The starting design is a 122-residue nanobody (VHH) directed at a VRR-NUC domain-containing protein from Hyphomicrobiales. All structures and outcomes here are computed, and none has been measured in the lab.

Target sequence: MERTKETDIQRAICDYLALKGYFFWRQNTGGMFREGRYFSLPKYSMRGIPDIILIKGGRFIGIEVKNKTGKLSPHQADFARECVKNGGDYIVAKSIDDVQAAGL

Starting nanobody sequence: QVQLQESGGGLVQPGGSLRLSCSASGSSISTYPLGWYRQALGKQRELVANIDALGLEVYIDSVKGRFTISRDNAKNMVYLQMNSLKPEDTAVYFCNARKLGAPPGAPGIDYWGQGTQVTVSS

Here is the predicted structure of the unmutated complex.
Amino acid sequence: MERTKETDIQRAICDYLALKGYFFWRQNTGGMFREGRYFSLPKYSMRGIPDIILIKGGRFIGIEVKNKTGKLSPHQADFARECVKNGGDYIVAKSIDDVQAAGL
Amino acid sequence: QVQLQESGGGLVQPGGSLRLSCSASGSSISTYPLGWYRQALGKQRELVANIDALGLEVYIDSVKGRFTISRDNAKNMVYLQMNSLKPEDTAVYFCNARKLGAPPGAPGIDYWGQGTQVTVSS
């Protein structure tokens, strides 16, 4: 196996965050797919929301999880920009090491 | 404690280029998200570009493709290369280093430089 799936990386990061005692949750950011069709998100739903969200020091911290070759989608890039512009924090993590290197 | 000092501002013609530098002293900024902000006369301070500890770059739409943020952790520096400058880029530019999850304005965790003036006029 040449690389770890993003869902495995997400779980590892969440386990680490839980062990450290951070306040966080996993965010479902996709549309609803049911009975062979796709349901769009409700009005005022935000696209590109990070996989993992923390509150620390009164601040929003978004963690987008990617495998080694993964890239931000246009919606994720837009979210990252708006997040930082509005005083939030945003990182792209491919491992627990990345989360630690960002100071968590 | 981190102290930030910007340099490289000045007067430039439209279409010109400037490179802003921000020197950090006191402590390493290697784990900090680093940013450039600007404030035009009579306007609120706005984000220009940000680079996190892992190298993710974020730009506002009006500067994307023209400006490049970079960091040199070994020298404790952050830079803003500004190309194809326009009169609307005229502002005081500020360097920022903020520890991940730092409360707004918190002493010792949210650092700002004094700013450097960039003026773009013919």

Numbering runs sequentially along each chain, without an antibody numbering scheme. Residues belong to the binder unless marked as the target's.

On one side of the interface, L47, N50 and V58 rest on the helix bearing target A80, R81, V84 and K85, and D61 forms a salt bridge with target R81. Nearby, L54 meets target D98, and L56 lies against target L72, Y90 and V92. On the other side, CDR3 pairs R98 with target D89 and settles L100 among target I61, D89, A102 and L104. Each round mutates the template, meaning the best design so far.

## Round 1: V58I and P103S

Together, V58I and P103S are predicted to stabilize the complex greatly. In CDR2, isoleucine keeps valine's contacts with target A80 and R81, and its extra carbon extends the nonpolar contact to target V84. In CDR3, P103 rests on target G57, whereas serine makes a backbone hydrogen bond to target K56. L100 also bonds to that lysine through its backbone, and T31 reaches target A101, though L56 and L100 give up some packing. The loop seems to reseat, but this round cannot divide the credit. Both mutations enter the template.

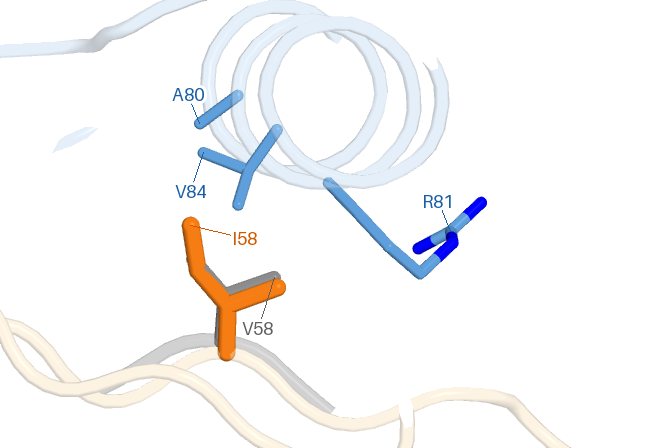
V58I beside target A80, R81 and V84, with the old side chain gray, the new one orange and target residues blue. In every panel, a dashed line is a polar contact in that particular model; the text goes by what most predictions agree on, which may be fewer bonds.

## Round 2: P33E

With P33E, the modelled binder grips the target far worse. This CDR1 proline only grazes target D89, and glutamate puts a negative charge near that aspartate. Repulsion is the likely cause, perhaps compounded by losing proline's rigidity. The template keeps P33.

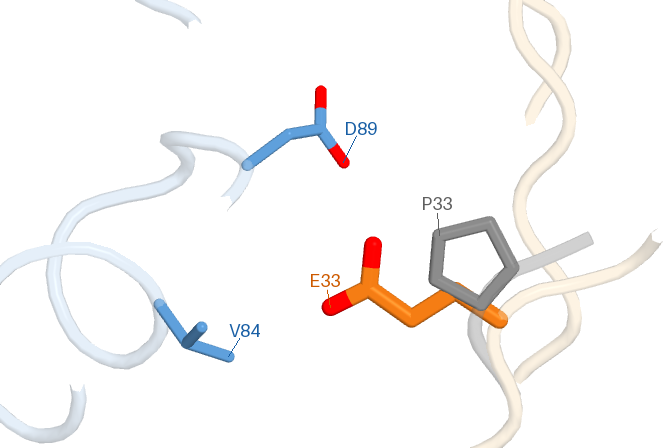
P33E near target V84 and D89.

## Round 3: A106Y

If A106Y is made, the template is expected to remain the better binder by far. A106, in CDR3, hydrogen-bonds to target K56 through its backbone, while the tyrosine variant has no reliable placement on the target. A large ring may not suit this part of the loop, though there are no new contacts to confirm that. A106 stays.

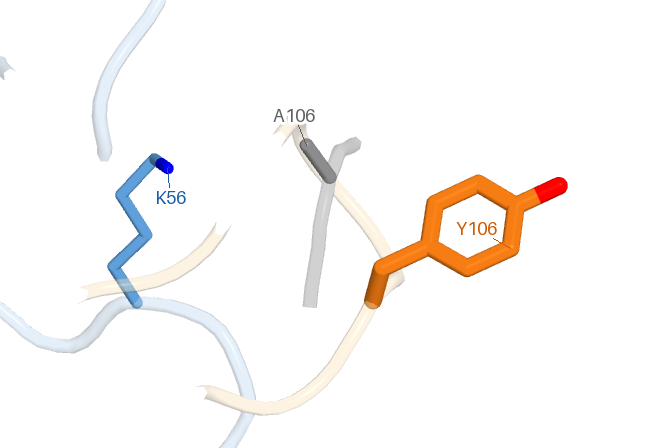
A106Y next to target K56.

## Round 4: R98N and P104W

In the R98N and P104W variant, predicted binding is much weaker than in the template. R98 makes a salt bridge with target D89 and a hydrogen bond to the backbone of target G87, and P104 lies against target K20, G21 and Y22. Asparagine lacks arginine's charge and reach, and tryptophan is much bulkier than proline. No dependable pose emerges, and either mutation could be responsible. Neither is kept.

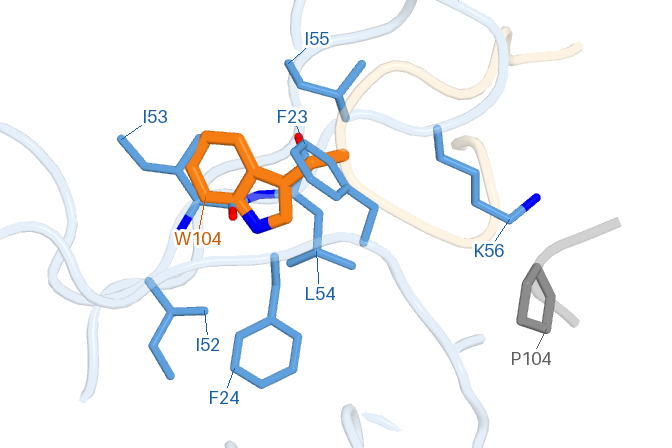
P104W, with the variant overlaid on the earlier design's pose, near target F23, F24 and I52 through K56.

## Round 5: R98M and D110T

R98M with D110T is expected to weaken binding sharply. In the template these CDR3 residues form complementary salt bridges, R98 with target D89 and D110 with target R59. Methionine and threonine are both neutral, and the variant's position on the target becomes uncertain. The charge pairing probably helps anchor the loop, although the share of each bridge is unknown. The template is unchanged.

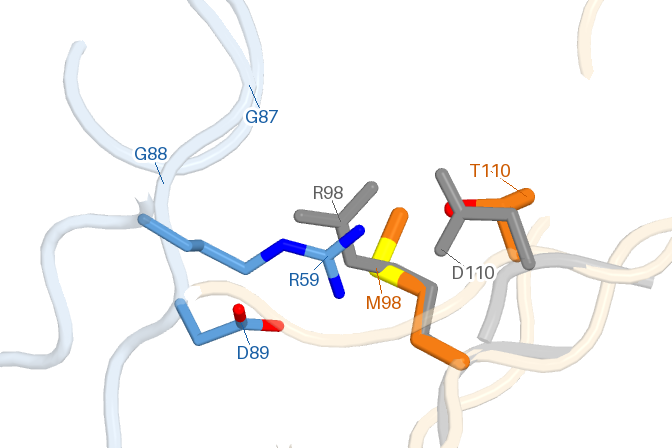
R98M and D110T, overlaid on the earlier design's pose, with target R59, G87, G88 and D89.

## Round 6: Y32A

With Y32A in place, the binder appears in the model to outbind the template. Neither tyrosine nor alanine at this CDR1 position touches the target consistently, so the effect is presumably indirect. T31 gains contact with target G103, R98 with target G87, and L100 with target K56. Meanwhile L100 leaves target D89, and backbone hydrogen bonds from L100 and A102 disappear. Removing the ring may let the loops settle differently, but this mixed exchange does not clearly explain the gain. Y32A is carried forward.

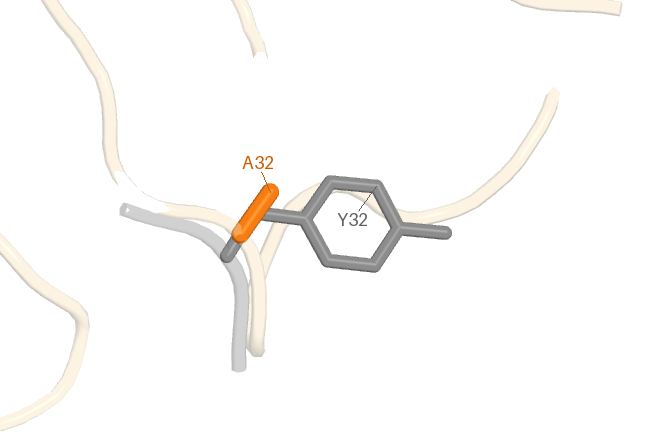
Y32A, with no target residue close enough to be drawn.

## Round 7: I58T

I58T strongly destabilizes the predicted complex. Isoleucine covers target A80, R81 and V84, whereas threonine touches only target R81. Threonine is also branched, but it is smaller and brings a hydroxyl group to a patch that seems to prefer hydrocarbon. I58 remains.

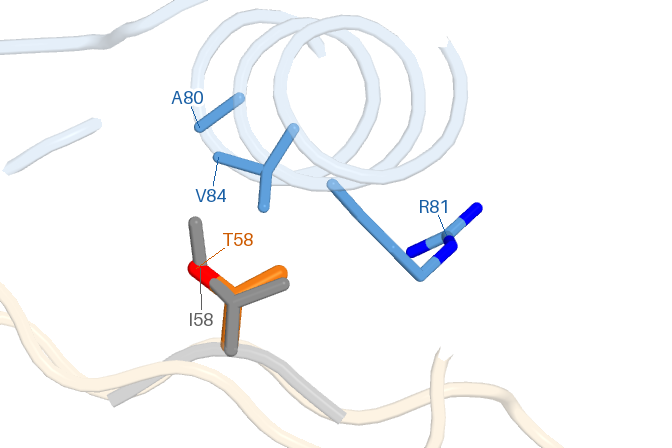
I58T against target A80, R81 and V84.

## Round 8: L100E and P107L

With L100E and P107L, the predicted grip on the target is much poorer. L100 nestles against target K56, I61, G103 and L104, while P107 merely brushes target G57. The variant finds no convincing pose. Placing a carboxylate against nonpolar side chains is probably costly, but replacing proline could also loosen CDR3. Both mutations are dropped.

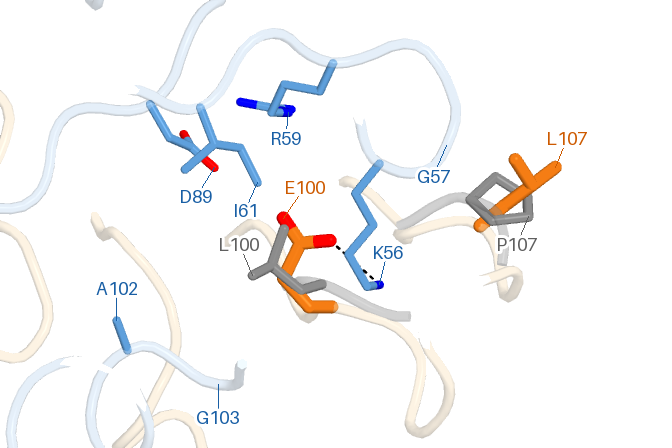
L100E and P107L with target K56, G57, R59, I61, D89, A102 and G103.

## Round 9: S30R and G108N

If S30R and G108N are made, the result is predicted to outperform the template. In CDR1, serine skims target A101 and arginine has no lasting contact. In CDR3, glycine has no stable partner, but asparagine hydrogen-bonds to target K56, including its backbone. A backbone bond to that lysine is also gained at A106 and lost at G101. An amide can both donate and accept hydrogen bonds, which makes N108 the more visible explanation, though it is not tested alone. Both mutations join the template.

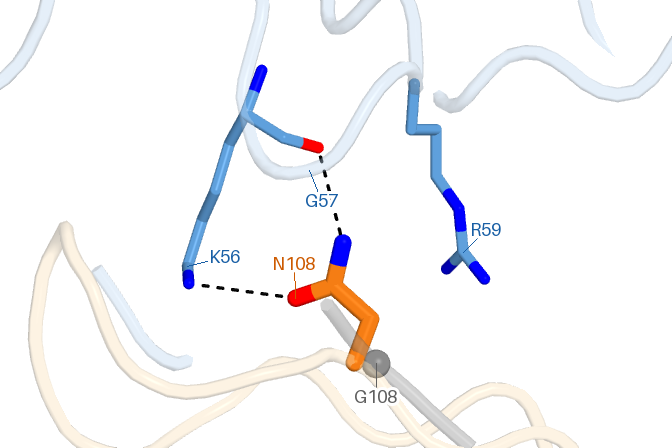
G108N beside target K56, G57 and R59.

## Round 10: N108W

In the N108W variant, computed binding falls far below the template's. Tryptophan keeps a hydrogen bond to the backbone of target K56 but loses asparagine's other bond to that residue. Its ring spreads over target R59, I61 and D89, while L100 loses target I61 and picks up target G103. The added surface seems a poor trade for the lost bond and the shifted leucine. N108 stays.

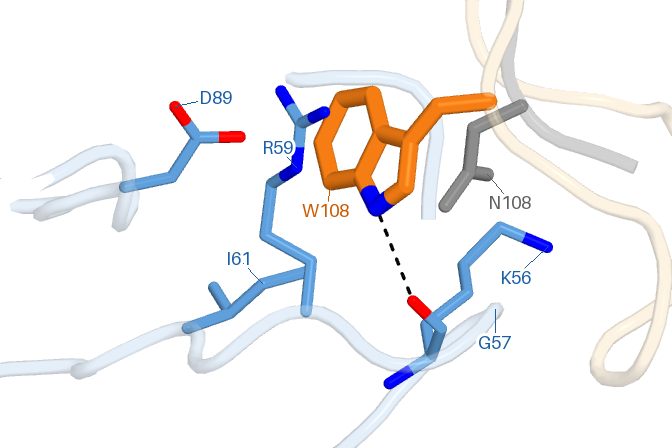
N108W among target K56, G57, R59, I61 and D89.

## Round 11: A53K and L100Y

A53K with L100Y is predicted to weaken binding substantially. In CDR2, A53 hardly reaches target A101, whereas lysine lies against it and forms a salt bridge with target D98. Tyrosine keeps leucine's contacts with target K56, I61 and L104, gives up target R59, adds target A102 and G103, and hydrogen-bonds to target D89. T31 loses target G103. The new contacts look mostly favorable and do not account for the result. Neither mutation is adopted.

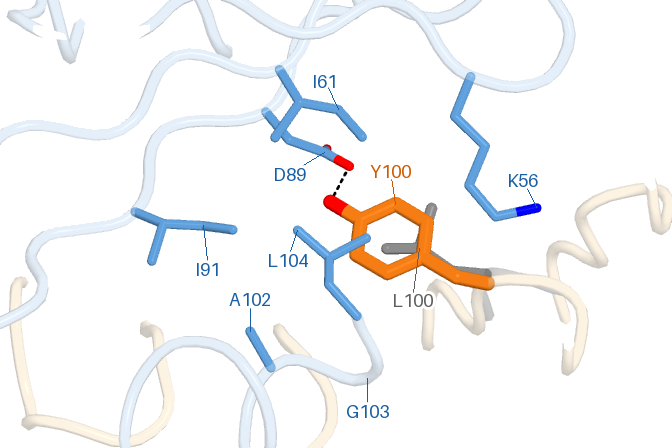
L100Y with target K56, I61, D89, I91, A102, G103 and L104.

## Round 12: G101E

With G101E in place, the binder is predicted to underperform the template by a wide margin. This CDR3 glycine lightly touches target K56 and G103. Glutamate makes a backbone hydrogen bond to target K56, but its charge finds no salt bridge. The loop may need glycine's backbone freedom, as the contacts show no obvious penalty. G101 is retained.

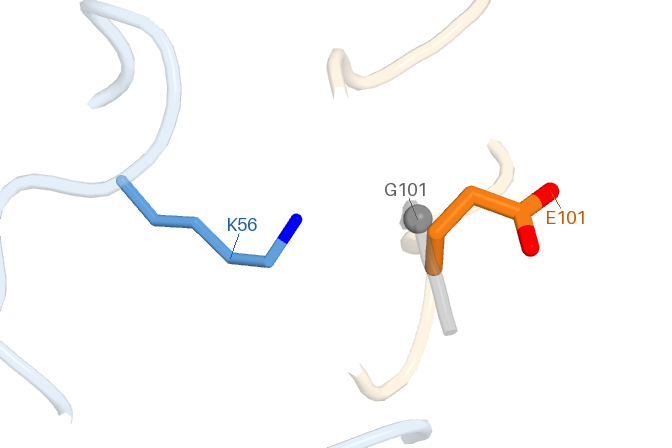
G101E near target K56.

## Round 13: R98K and N108V

The combination of R98K and N108V markedly destabilizes the modelled complex. Lysine remains near the like charge of target R59, yet loses arginine's salt bridge with target D89 and its hydrogen bonds to the backbone of target G87 and G88. Valine rests on target K56 and R59 but cannot reproduce asparagine's hydrogen bonds. L100 also slips off target I61 and L104. Either mutation may contribute, but positive charge alone does not seem to preserve arginine's contacts. The template stands.

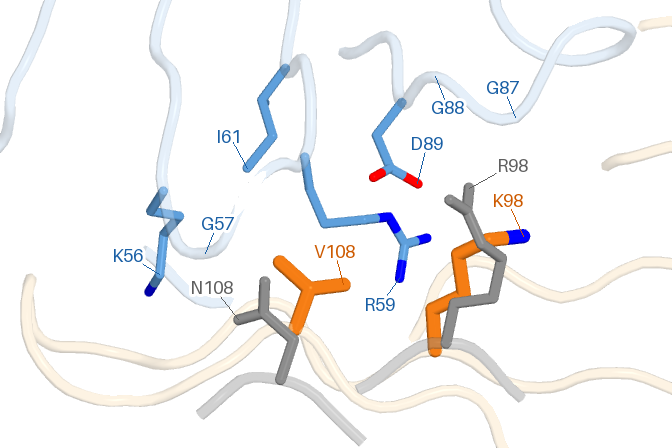
R98K and N108V with target K56, G57, R59, I61, G87, G88 and D89.

## Round 14: A53F and N108K

With A53F and N108K, the binder is expected to hold the target far less well. Phenylalanine adds bulk where alanine just reaches target A101, and lysine replaces the amide bonded to target K56. The model cannot place this variant with confidence. Repulsion from target K56 and R59 is plausible, but the ring may also matter. Both mutations are discarded.

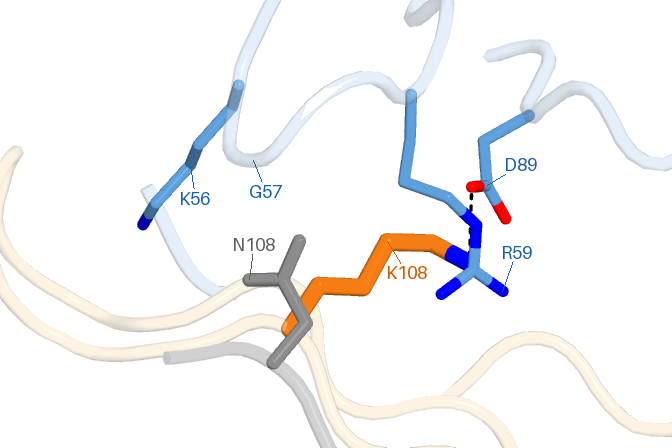
N108K near target K56, G57, R59 and D89.

## Round 15: Y59Q and N108D

If Y59Q and N108D are made, the template stays far ahead in predicted binding. At CDR2 position 59, both side chains only graze target R81. Aspartate exchanges asparagine's hydrogen bonds for salt bridges with target K56 and R59. However, R98 loses its bond to target G88, L100 leaves target I61, and T31 leaves target G103. These shifts may outweigh the charge match, or the missing tyrosine may be the cause. Neither mutation is kept.

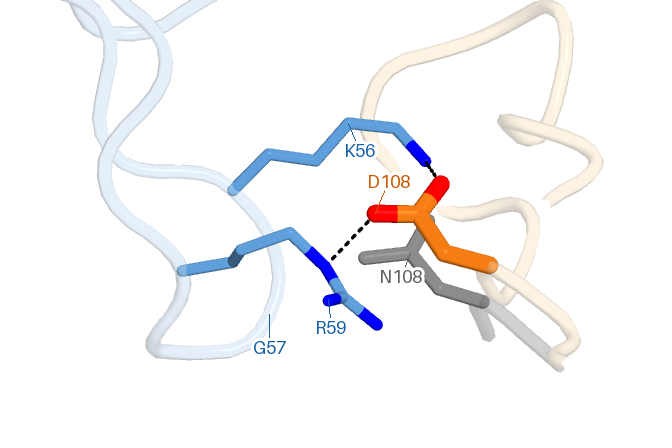
N108D beside target K56, G57 and R59.

## Round 16: T31N and I58V

In the T31N and I58V variant, predicted binding is about as strong as in the template. Asparagine keeps threonine's contact with target G103 but not with target A101. Valine holds target R81 and V84 while releasing target A80. Those lost contacts appear dispensable, and the template stays as it is.

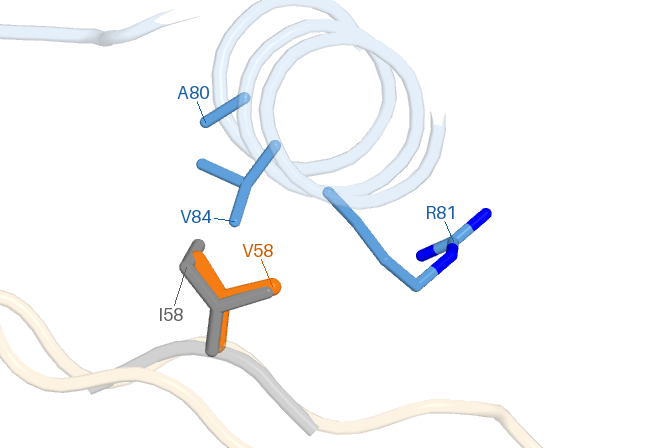
I58V, from the double mutant, against target A80, R81 and V84.

## Round 17: I58V

I58V alone is expected to leave binding essentially unchanged. Valine again gives up target A80 and keeps target R81 and V84. Since threonine is similar in size but loses target V84, nonpolar character seems to matter more here than length. This also hints that P103S drives much of the gain in round 1, although the surrounding sequence has since changed. The template keeps I58.

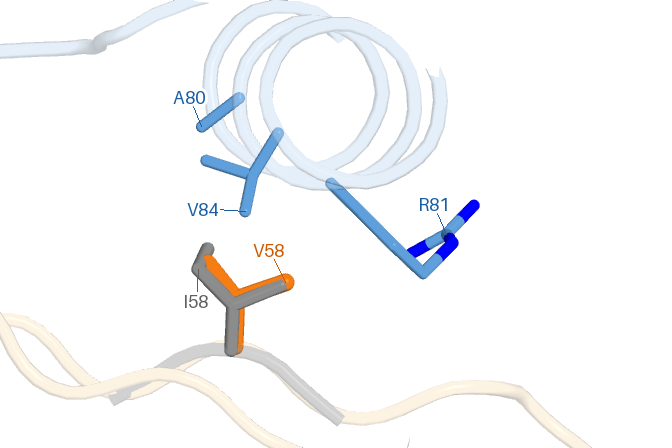
I58V alone against target A80, R81 and V84.

## Round 18: T31Y and A53F

With T31Y and A53F in place, the modelled binder falls far short of the template. Tyrosine keeps threonine's contact with target A101 but loses target G103. Phenylalanine, unlike alanine, presses on target D98 and A101. L54 moves from target D98 to target V92, and R98 loses its bond to target G88. The rings may crowd the same stretch of helix and shift the binder, though neither is tested alone. Neither is carried forward.

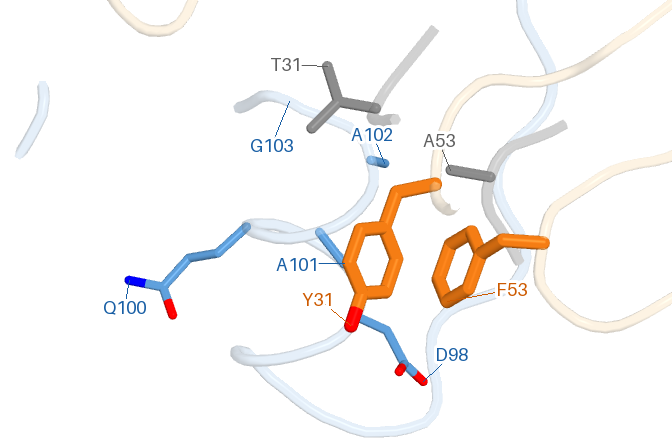
T31Y and A53F with target D98, Q100, A101, A102 and G103.

## What the target favors

The best design overall comes from round 9 and carries S30R, Y32A, V58I, P103S and G108N. It is predicted to bind far better than the starting design, with a confidently modelled interface.

Final sequence: QVQLQESGGGLVQPGGSLRLSCSASGSSIRTAPLGWYRQALGKQRELVANIDALGLEIYIDSVKGRFTISRDNAKNMVYLQMNSLKPEDTAVYFCNARKLGASPGAPNIDYWGQGTQVTVSS

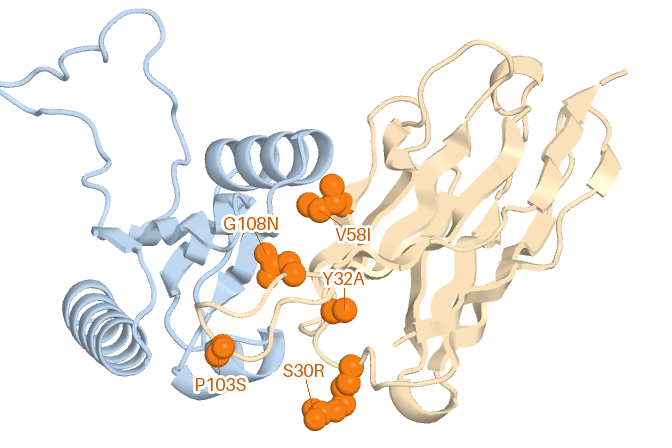
The final complex, with the target pale blue, the binder pale orange and side chains that differ from the start as orange spheres.

The predictions favor a nonpolar side chain, isoleucine or valine, at position 58, working with L47 to cover target V84 while D61 pairs with target R81. In CDR3 they favor arginine at 98 for target D89 and the neighboring backbone, aspartate at 110 for target R59, and leucine at 100 against target I61 and L104. Support for those three comes from contacts and paired mutations only.

Target K56 is the hub for hydrogen bonds, engaging the backbones of S103, P104 and A106 as well as N108, where a small neutral amide fares best. The predictions also favor keeping G101 and A106, and choosing alanine over tyrosine at 32.

They disfavor a negative charge at 33 near target D89, a polar threonine at 58, and large rings at 106 or 108. Every variant with a bulkier residue at 53 also fares worse, though always alongside another mutation. Across these models, added contacts and salt bridges offer no assurance of a gain, especially when the existing contacts of R98 and L100 are disturbed.